Side-chain chemistry at a nanobody interface with a maturase-domain protein

A helical surface that mixes exposed aromatic rings with many lysines and arginines poses a double problem: a binder must cover the nonpolar patches while accommodating the charges beside them. The site examined here was such a surface, on a group II intron maturase-specific domain-containing protein from Methanobrevibacter, and the binder was a nanobody. All structures were modeled, so every effect on binding is a prediction rather than a measurement.

Target sequence: MVMYADDFVIFDQSEKAINKVFDILEPYLTKRGLVLAEDKTRITHISEGFDFLGFNCRRYNDQVSRVKPSKNSIKRFVEKVKEICKSSNGSNIGVVINKLNPVIRGTANYWRHVVSKDIFSRMDSYLWWKVYKFLLRLHPNKSKTWIKNRYYPFYYDGKHYGNWIATDPKTGKILEKMAWTPIKRYIMIKHDFSPYDKDKEEYFENRRTTFCFYTR

Starting nanobody: QVKLEESGGGSVQAGGSLRLSCAASGHISDDYMMGWFRQVPGKEREGVARILANGMFIWYADSVRDRFTISQDNAKNTVYLQMNSLKLEDTAIYYCTLEIYDDDDFDFDYRVWGQGTQVTVSS

Backbone model:
């Protein structure tokens, strides 16, 4: 069982075993004044996946369990970026960079512990588009070439990046990339299995993990 | 309605070169990005190179920078990937992609994908 605040996750080999744990757990919680929310409590096979703490956990067709950022977690990040760019219309790029970089760092640091390489690349592409469109709105009478030359240096840190890094020309401050955050995976899953333990891979493939509840 | 047709894959010895091409039909927007992804079986696909606005904005993955060159023929809606100094680890299926972006309608799950072309590098 894995718990965080009032939310928890129970892993077992079958739905029947989960129901037995639930029968034990419910009287215990009741004695402490806690109640399971029926609309937020689910029993689900790991191949269908579940969301917990902003992550999606599931077993894929190659029989490997992976944890990735959830769709709702990605949607929240996208909406935050939209809000920052919209509220910053008419301001210089430095305002946008200063507001975006903490969100980028915070989100990347949260996601870096799971399978996140593809999503970092996709969010970096999205961020590039949003800032580029912001600059087009800021300078409606300037050519795209003028914008490129002003805000997108050809090199960064001695490497050729082909105008991929948005830069405030007044301060030299850059829009950070999620992909620059090193990925250090570990999974908050019950001790009886790990998707990264290859010498235990047959064990996980031969067992069914029935999984899912959380309160609230 | 956008269709992508790839060509130019094949087998080559390490240190050799290949040129991939990808022709897009049906798009006329200035705000699109074309690029190349690759996938080794059993792994997630990864970005290789991207190009926007007729070569004004170009990106390369670190693993291919200085060896691969992406270019675009504006008149033919075609992108090319020149792959030089090929290594064994460049062996993969290479997919052409196209993304169309709008401020109000960005869809992270929307990409047009080609059928893929095999590149095999041998020693």
């Amino acid at each position: 069982m894995v718990m965080y605040a009032d939310d928890f996750v129970i892993f077992d080999q079958s739905e029947k075993a989960i129901n037995k744990v639930f029968d034990i757990l419910e009287p215990y919680l009741t004695k402490r004044g806690l109640v399971l929310a029926e609309d937020k409590t689910r029993i689900t096979h790991i191949s269908e996946g579940f969301d917990f703490l902003g992550f999606n956990c599931r077993r894929y067709n190659d029989q490997v369990s992976r944890v990735k950022p959830s769709k709702n977690s990605i949607k929240r990040f996208v909406e935050k970026v939209k809000e920052i760019c919209k509220s910053s219309n008419g301001s210089n790029i430095g305002v946008v960079i200063n507001k975006l970089n903490p969100v980028i760092r915070g989100t990347a640091n949260y996601w870096r512990h799971v399978v996140s390489k593809d999503i970092f690349s996709r969010m970096d592409s999205y961020l590039w588009w949003k800032v580029y469109k912001f600059l087009l709105r800021l300078h409606p009478n300037k050519s795209k070439t003028w914008i490129k030359n002003r805000y997108y240096p050809f090199y960064y840190d001695g490497k050729h990046y082909g105008n991929w890094i948005a830069t405030d020309p007044k301060t030299g401050k850059i829009l950070e990339k999620m992909a620059w955050t090193p990925i250090k995976r570990y999974i908050m899953i019950k001790h009886d299995f790990s998707p990264y333990d290859k010498d235990k891979e047959e064990y996980f493939e031969n067992r069914r993990t029935t999984f899912c509840f959380y309160t609230r | 309605q956008v269709k992508l047709e790839e060509s130019g894959g094949g087998s080559v010895q390490a240190g050799g070169s290949l040129r991939l091409s990808c022709a897009a039909s049906g798009h006329i927007s200035d705000d699109y990005m074309m690029g190349w992804f690759r996938q080794v079986p059993g792994k997630e696909r990864e970005g290789v190179a991207r190009i926007l606005a007729n070569g004004m904005f170009i990106w390369y993955a670190d693993s291919v920078r200085d060896r691969f060159t992406i270019s675009q023929d504006n008149a033919k809606n075609t992108v090319y990937l020149q792959m030089n100094s090929l290594k064994l680890e460049d062996t993969a299926i290479y997919y052409c992609t196209l993304e169309i972006y709008d401020d109000d309608d960005f869809d992270f799950d929307y990409r047009v994908w080609g059928q893929g072309t095999q590149v095999t590098v041998s020693s």

Residues were numbered sequentially along each chain, without an antibody scheme. Each variant was made from, and compared with, the current lead, initially the starting nanobody.

The first variant combined p.Leu52Met in CDR2 with p.Phe106Tyr in CDR3, and predicted affinity rose sharply. Leu52 had rested on target Trp128, whereas methionine also reached Trp129. Tyr106 kept the old contact with target Tyr126 and added Val78. Broader nonpolar coverage probably helped, although neither substitution was tested alone. Both were carried forward.

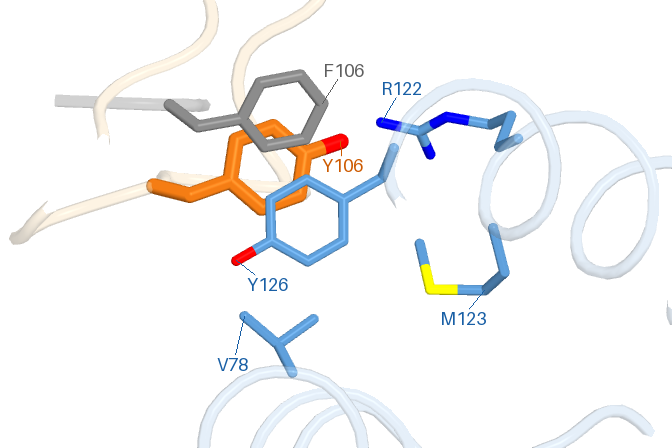
The p.Phe106Tyr site, with the old side chain gray, the new one orange, and target Val78, Arg122, Met123 and Tyr126 blue. In every panel, a dashed line is a polar contact in that particular model; the text follows the consensus of the predictions, so the two can differ.

Adding p.Met56Leu, p.Phe57Tyr and p.Arg111Leu gave a better predicted binder. In CDR2, Leu56 still lay against target Trp128, Tyr132 and Lys144, left Lys148, and gained a backbone hydrogen bond to Trp164. Tyr57 retained packing on target Trp128 and Trp164 and hydrogen-bonded to Ser125. In CDR3, Leu111 gave up a salt bridge to target Asp118 but removed a positive charge beside Arg122, plausibly easing repulsion. This variant became the current lead.

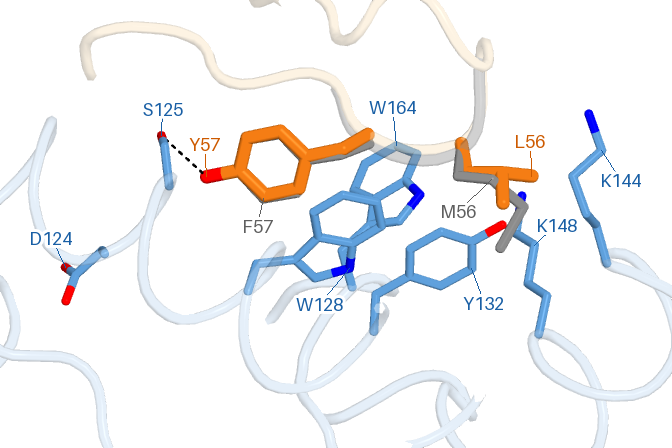
The p.Met56Leu and p.Phe57Tyr sites with target Ser125, Trp128, Tyr132, Lys144 and Trp164.

The pair p.Asp30Lys and p.Asp105Glu left predicted affinity essentially unchanged. Neither loop position, in CDR1 and CDR3 respectively, held a stable target contact before or after, which may explain why even a charge reversal was tolerated. The pair was not retained.

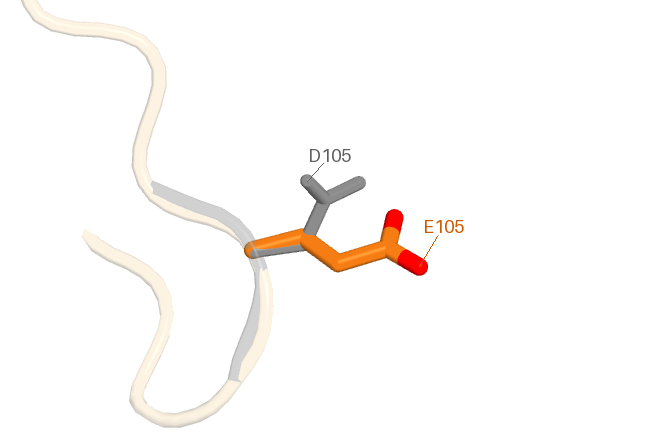
The p.Asp105Glu site, with no target residue near enough to draw.

Together, p.Tyr57Phe, p.Phe108Leu and p.Leu111Ile were computed to be strongly unfavorable. The nanobody shifted, and Phe57, lacking the hydroxyl, left target Ser125 and Trp164 for Tyr132, Lys148 and Tyr152. In CDR3, Phe108 had nestled among target Ile74, Ile119, Arg122 and Met123, but leucine found no lasting partner. Ile111 stayed on target Arg122, making the other substitutions the likelier causes.

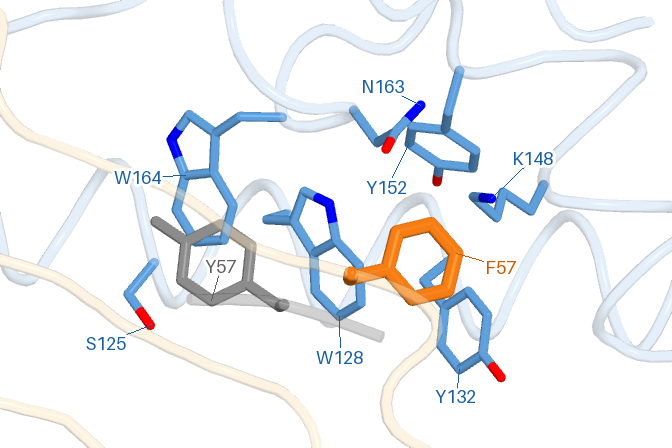
The p.Tyr57Phe site with target Ser125, Trp128, Tyr132, Tyr152 and Trp164.

A variant carrying p.Met33Leu, p.Phe108Val and p.Leu111Glu was predicted to be harmless but no better, and was set aside. Binder residue 33 only grazed target Ser125 in either form. Val108 kept target Ile74 and its backbone hydrogen bond to Arg122 but lost the ring's other packing. New salt bridges, from Glu111 to target Arg122 and framework Arg45 to target Asp118, may have compensated.

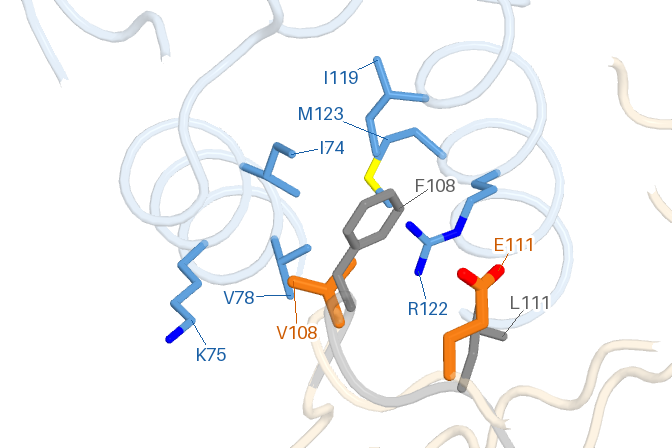
The p.Phe108Val and p.Leu111Glu sites with target Ile74, Ile119, Arg122 and Met123.

With p.Tyr101Trp, p.Asp103Glu and p.Leu111Asn, all in CDR3, predicted affinity fell steeply. Tryptophan covered target Ser125, Tyr126 and Trp129, as tyrosine had. Glu103, despite keeping the charge, lost aspartate's salt bridges to target Lys130 and Arg137, and Asn111 disengaged from target Arg122. The bulkier ring and longer acid may have fitted poorly together in the loop.

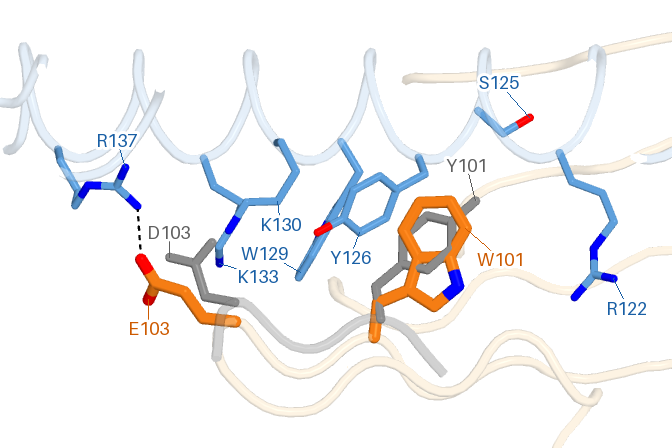
The p.Asp103Glu and p.Tyr101Trp sites with target Tyr126, Trp129, Lys130 and Arg137.

The CDR2 substitutions p.Arg50His and p.Met52Asn produced a poorer predicted binder. Arg50 had hydrogen-bonded to target Ser121 and Ser125 and lain along Arg122, all apparently beyond histidine's reach. Polar Asn52 merely brushed target Trp128, where methionine had covered both Trp128 and Trp129. Either loss could have contributed.

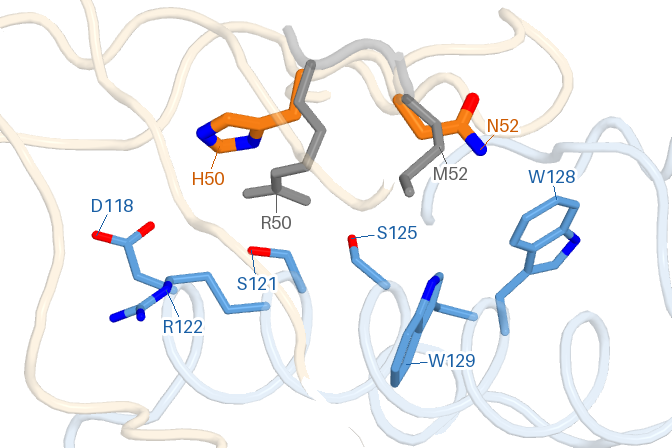
The p.Arg50His and p.Met52Asn sites with target Ser121, Ser125, Trp128 and Trp129.

Combining p.Tyr57Met with p.Tyr101His was predicted to be very harmful. Met57 still touched target Trp128 and Trp164 but lacked the hydrogen bond to Ser125, while the smaller His101 lost target Tyr126. The nanobody also moved, breaking the salt bridges from framework Glu44 to target Arg66 and Lys68. One or both tyrosines thus seemed to help set its orientation.

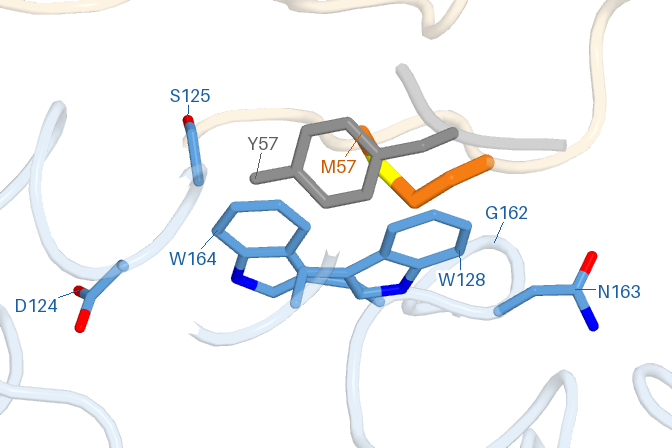
The p.Tyr57Met site with target Ser125, Trp128 and Trp164.

The variant with p.Asp103Leu and p.Phe108Tyr was level with the current lead by the score and did not replace it. Leu103 surrendered the salt bridges to target Lys130 and Arg137 but packed against Trp129 and Lys133. Tyr108 preserved phenylalanine's contacts and added hydrogen bonds to target Asp118 and Arg122. Either the bridges were dispensable or these gains offset them.

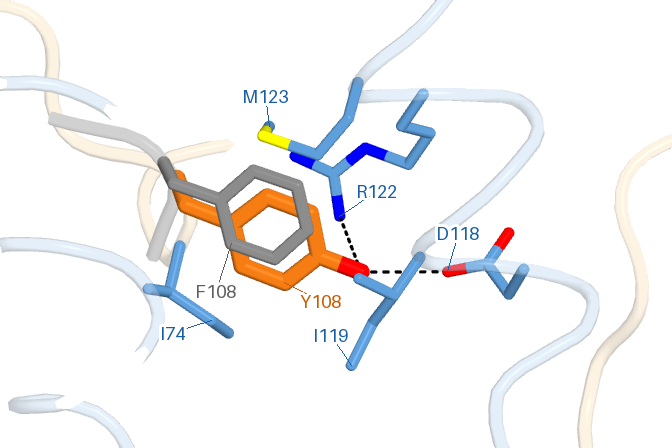
The p.Phe108Tyr site with target Ile74, Asp118, Ile119, Arg122 and Met123.

When p.Tyr57Phe accompanied p.Tyr106Phe, predicted affinity fell markedly. Phe106 kept target Val78 and Tyr126 and added Met123. Phe57, however, again abandoned target Ser125 and Trp164, and the repositioned nanobody lost its Glu44 salt bridges. This pointed to the Tyr57 hydroxyl as an anchor in the current lead, without excluding a role for that of Tyr106.

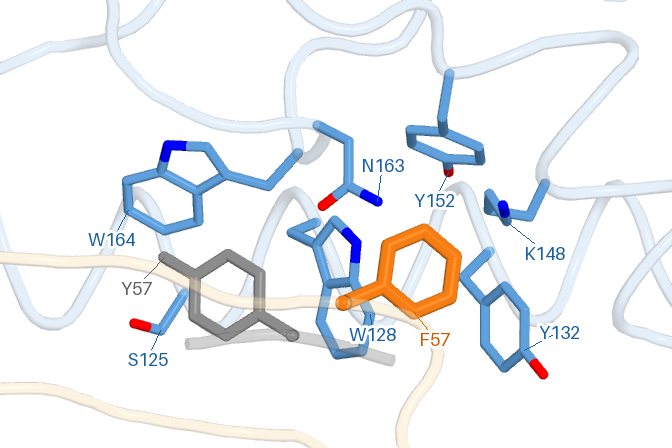
The p.Tyr57Phe site with target Ser125, Trp128, Tyr152, Asn163 and Trp164.

Introducing p.Arg50Lys and p.Tyr57Ser was computed to be unfavorable. Lysine preserved the hydrogen bonds to target Ser121 and Ser125 but not arginine's packing. Ser57 exchanged target Ser125 for hydrogen bonds to Trp128 and the backbone of Gly162 and Asn163, as the binding geometry changed. A hydroxyl on so short a side chain apparently could not stand in for tyrosine.

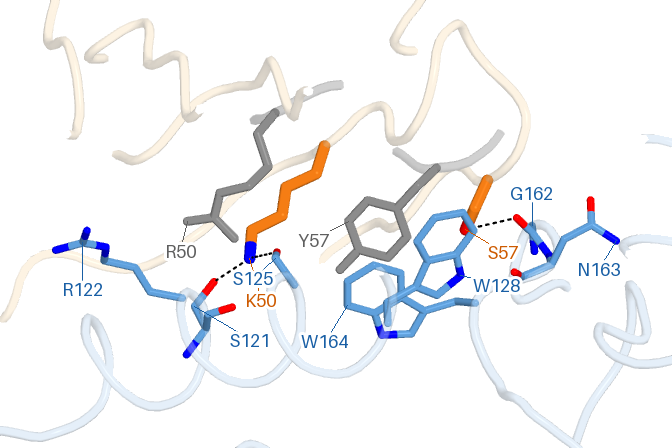
The p.Tyr57Ser and p.Arg50Lys sites with target Ser121, Ser125, Trp128, Gly162 and Asn163.

The combination of p.Leu56Gly, p.Asp103Thr and p.Phe108Arg was far inferior by the score. Glycine kept a backbone hydrogen bond to target Trp164 but had no side chain to cover Trp128, Tyr132 and Lys144. Thr103 and Arg108 both lost their predecessors' hold on the target, and the nanobody was displaced. Arginine probably suited the nonpolar patch beside target Arg122 poorly, though its share was not isolated.

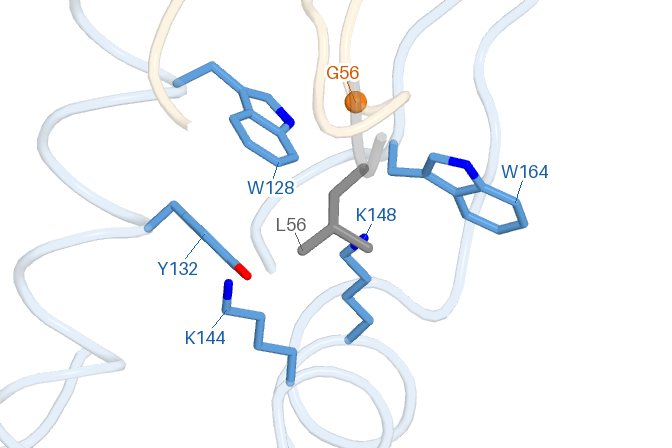
The p.Leu56Gly site with target Trp128, Tyr132, Lys144 and Trp164.

After p.Asn54Gln, p.Tyr101Ala and p.Phe108Val, predicted affinity fell. Gln54 in CDR2 lost only marginal contacts. Ala101 retained target Trp129 but no longer reached Ser125 or Tyr126, whereas Val108 kept much of phenylalanine's packing. Since valine had been tolerated earlier, removal of the Tyr101 ring was the more plausible cause.

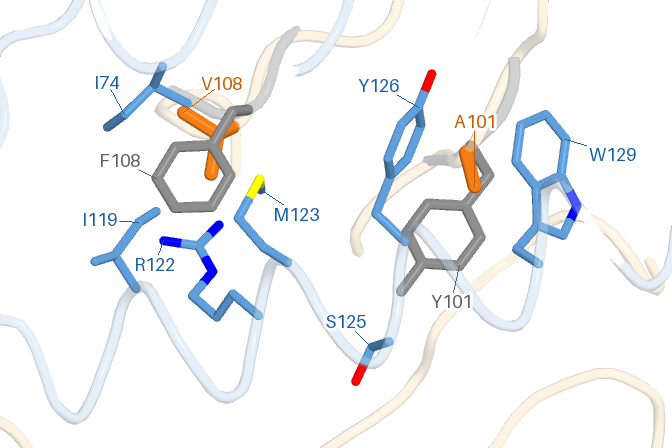
The p.Phe108Val and p.Tyr101Ala sites with target Ile74, Ile119, Tyr126 and Trp129.

The CDR3 pair p.Asp105Tyr and p.Tyr110Ala was computed to be neutral and was not adopted. Neither position engaged the target consistently with either side chain, so adding or removing a ring there seemed to matter little, despite some rearranged contacts elsewhere.

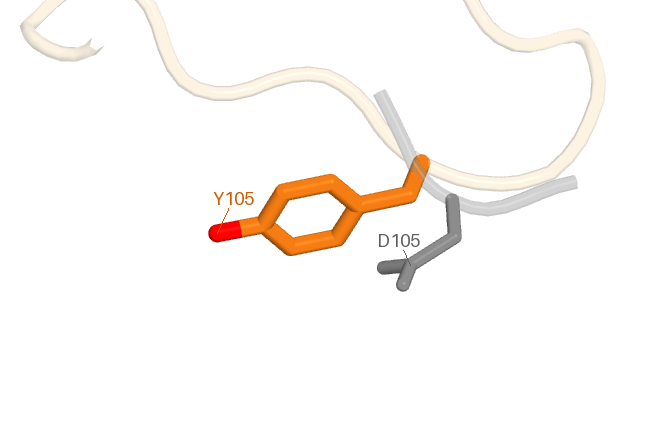
The p.Asp105Tyr site, with no target residue within drawing distance.

Pairing p.Tyr101Arg with p.Asp103Tyr yielded a much poorer predicted binder. Arg101 held target Tyr126 but lost Ser125 and Trp129. Tyr103 lay on target Trp129 without aspartate's salt bridges, and binder Arg50 lost its hydrogen bond to target Ser125. Making this loop more positive near target Lys130, Lys133 and Arg137 probably compounded the lost packing.

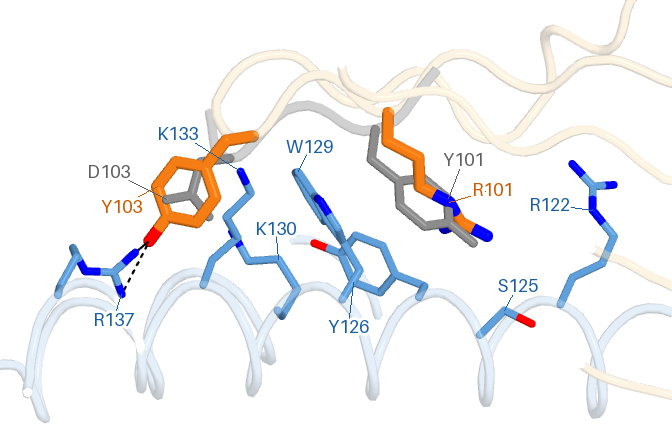
The p.Asp103Tyr and p.Tyr101Arg sites with target Tyr126, Trp129, Lys130, Lys133 and Arg137.

The best design overall was the second variant, carrying p.Leu52Met, p.Met56Leu, p.Phe57Tyr, p.Phe106Tyr and p.Arg111Leu. It was a far better predicted binder than the starting nanobody, and its interface was modeled with confidence.

Final nanobody: QVKLEESGGGSVQAGGSLRLSCAASGHISDDYMMGWFRQVPGKEREGVARIMANGLYIWYADSVRDRFTISQDNAKNTVYLQMNSLKLEDTAIYYCTLEIYDDDDYDFDYLVWGQGTQVTVSS

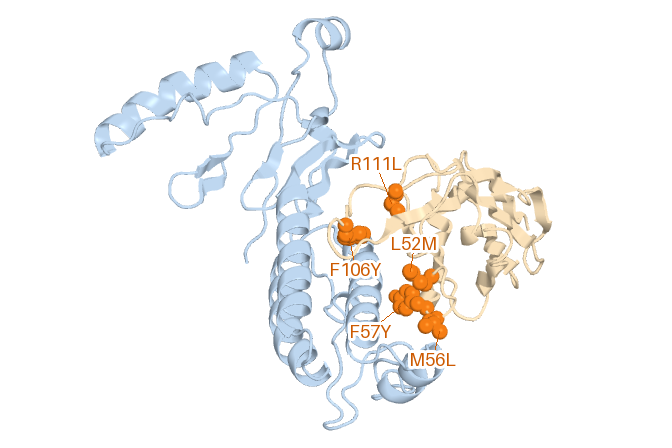
The whole final complex, with the target pale blue, the binder pale orange, and side chains differing from the start as orange spheres.

The predictions favored a binder whose CDR2 and CDR3 covered the target's helical face from Ser121 to Trp129 with both packing and hydrogen bonds. The clearest preferences were for binder Tyr57, with its ring and hydroxyl, Tyr101, with its intermediate-sized ring, and Arg50, with its long polar reach. Every variant replacing one of these fared worse, although always alongside other substitutions. Nonpolar Met52 and Leu56 suited the surface around target Trp128, while binder Tyr106 spanned target Val78 and Tyr126.

Other binder positions allowed more latitude. With suitable accompanying changes, position 108 accepted phenylalanine, tyrosine or valine, position 103 aspartate or leucine, and position 111 leucine or glutamate. Changes at 30, 105 and 110 offered no gain. The predictions argued against removing the Tyr57 hydroxyl, trimming away the side chains that covered the target's tryptophans, and placing positive CDR3 residues beside its lysines and arginines.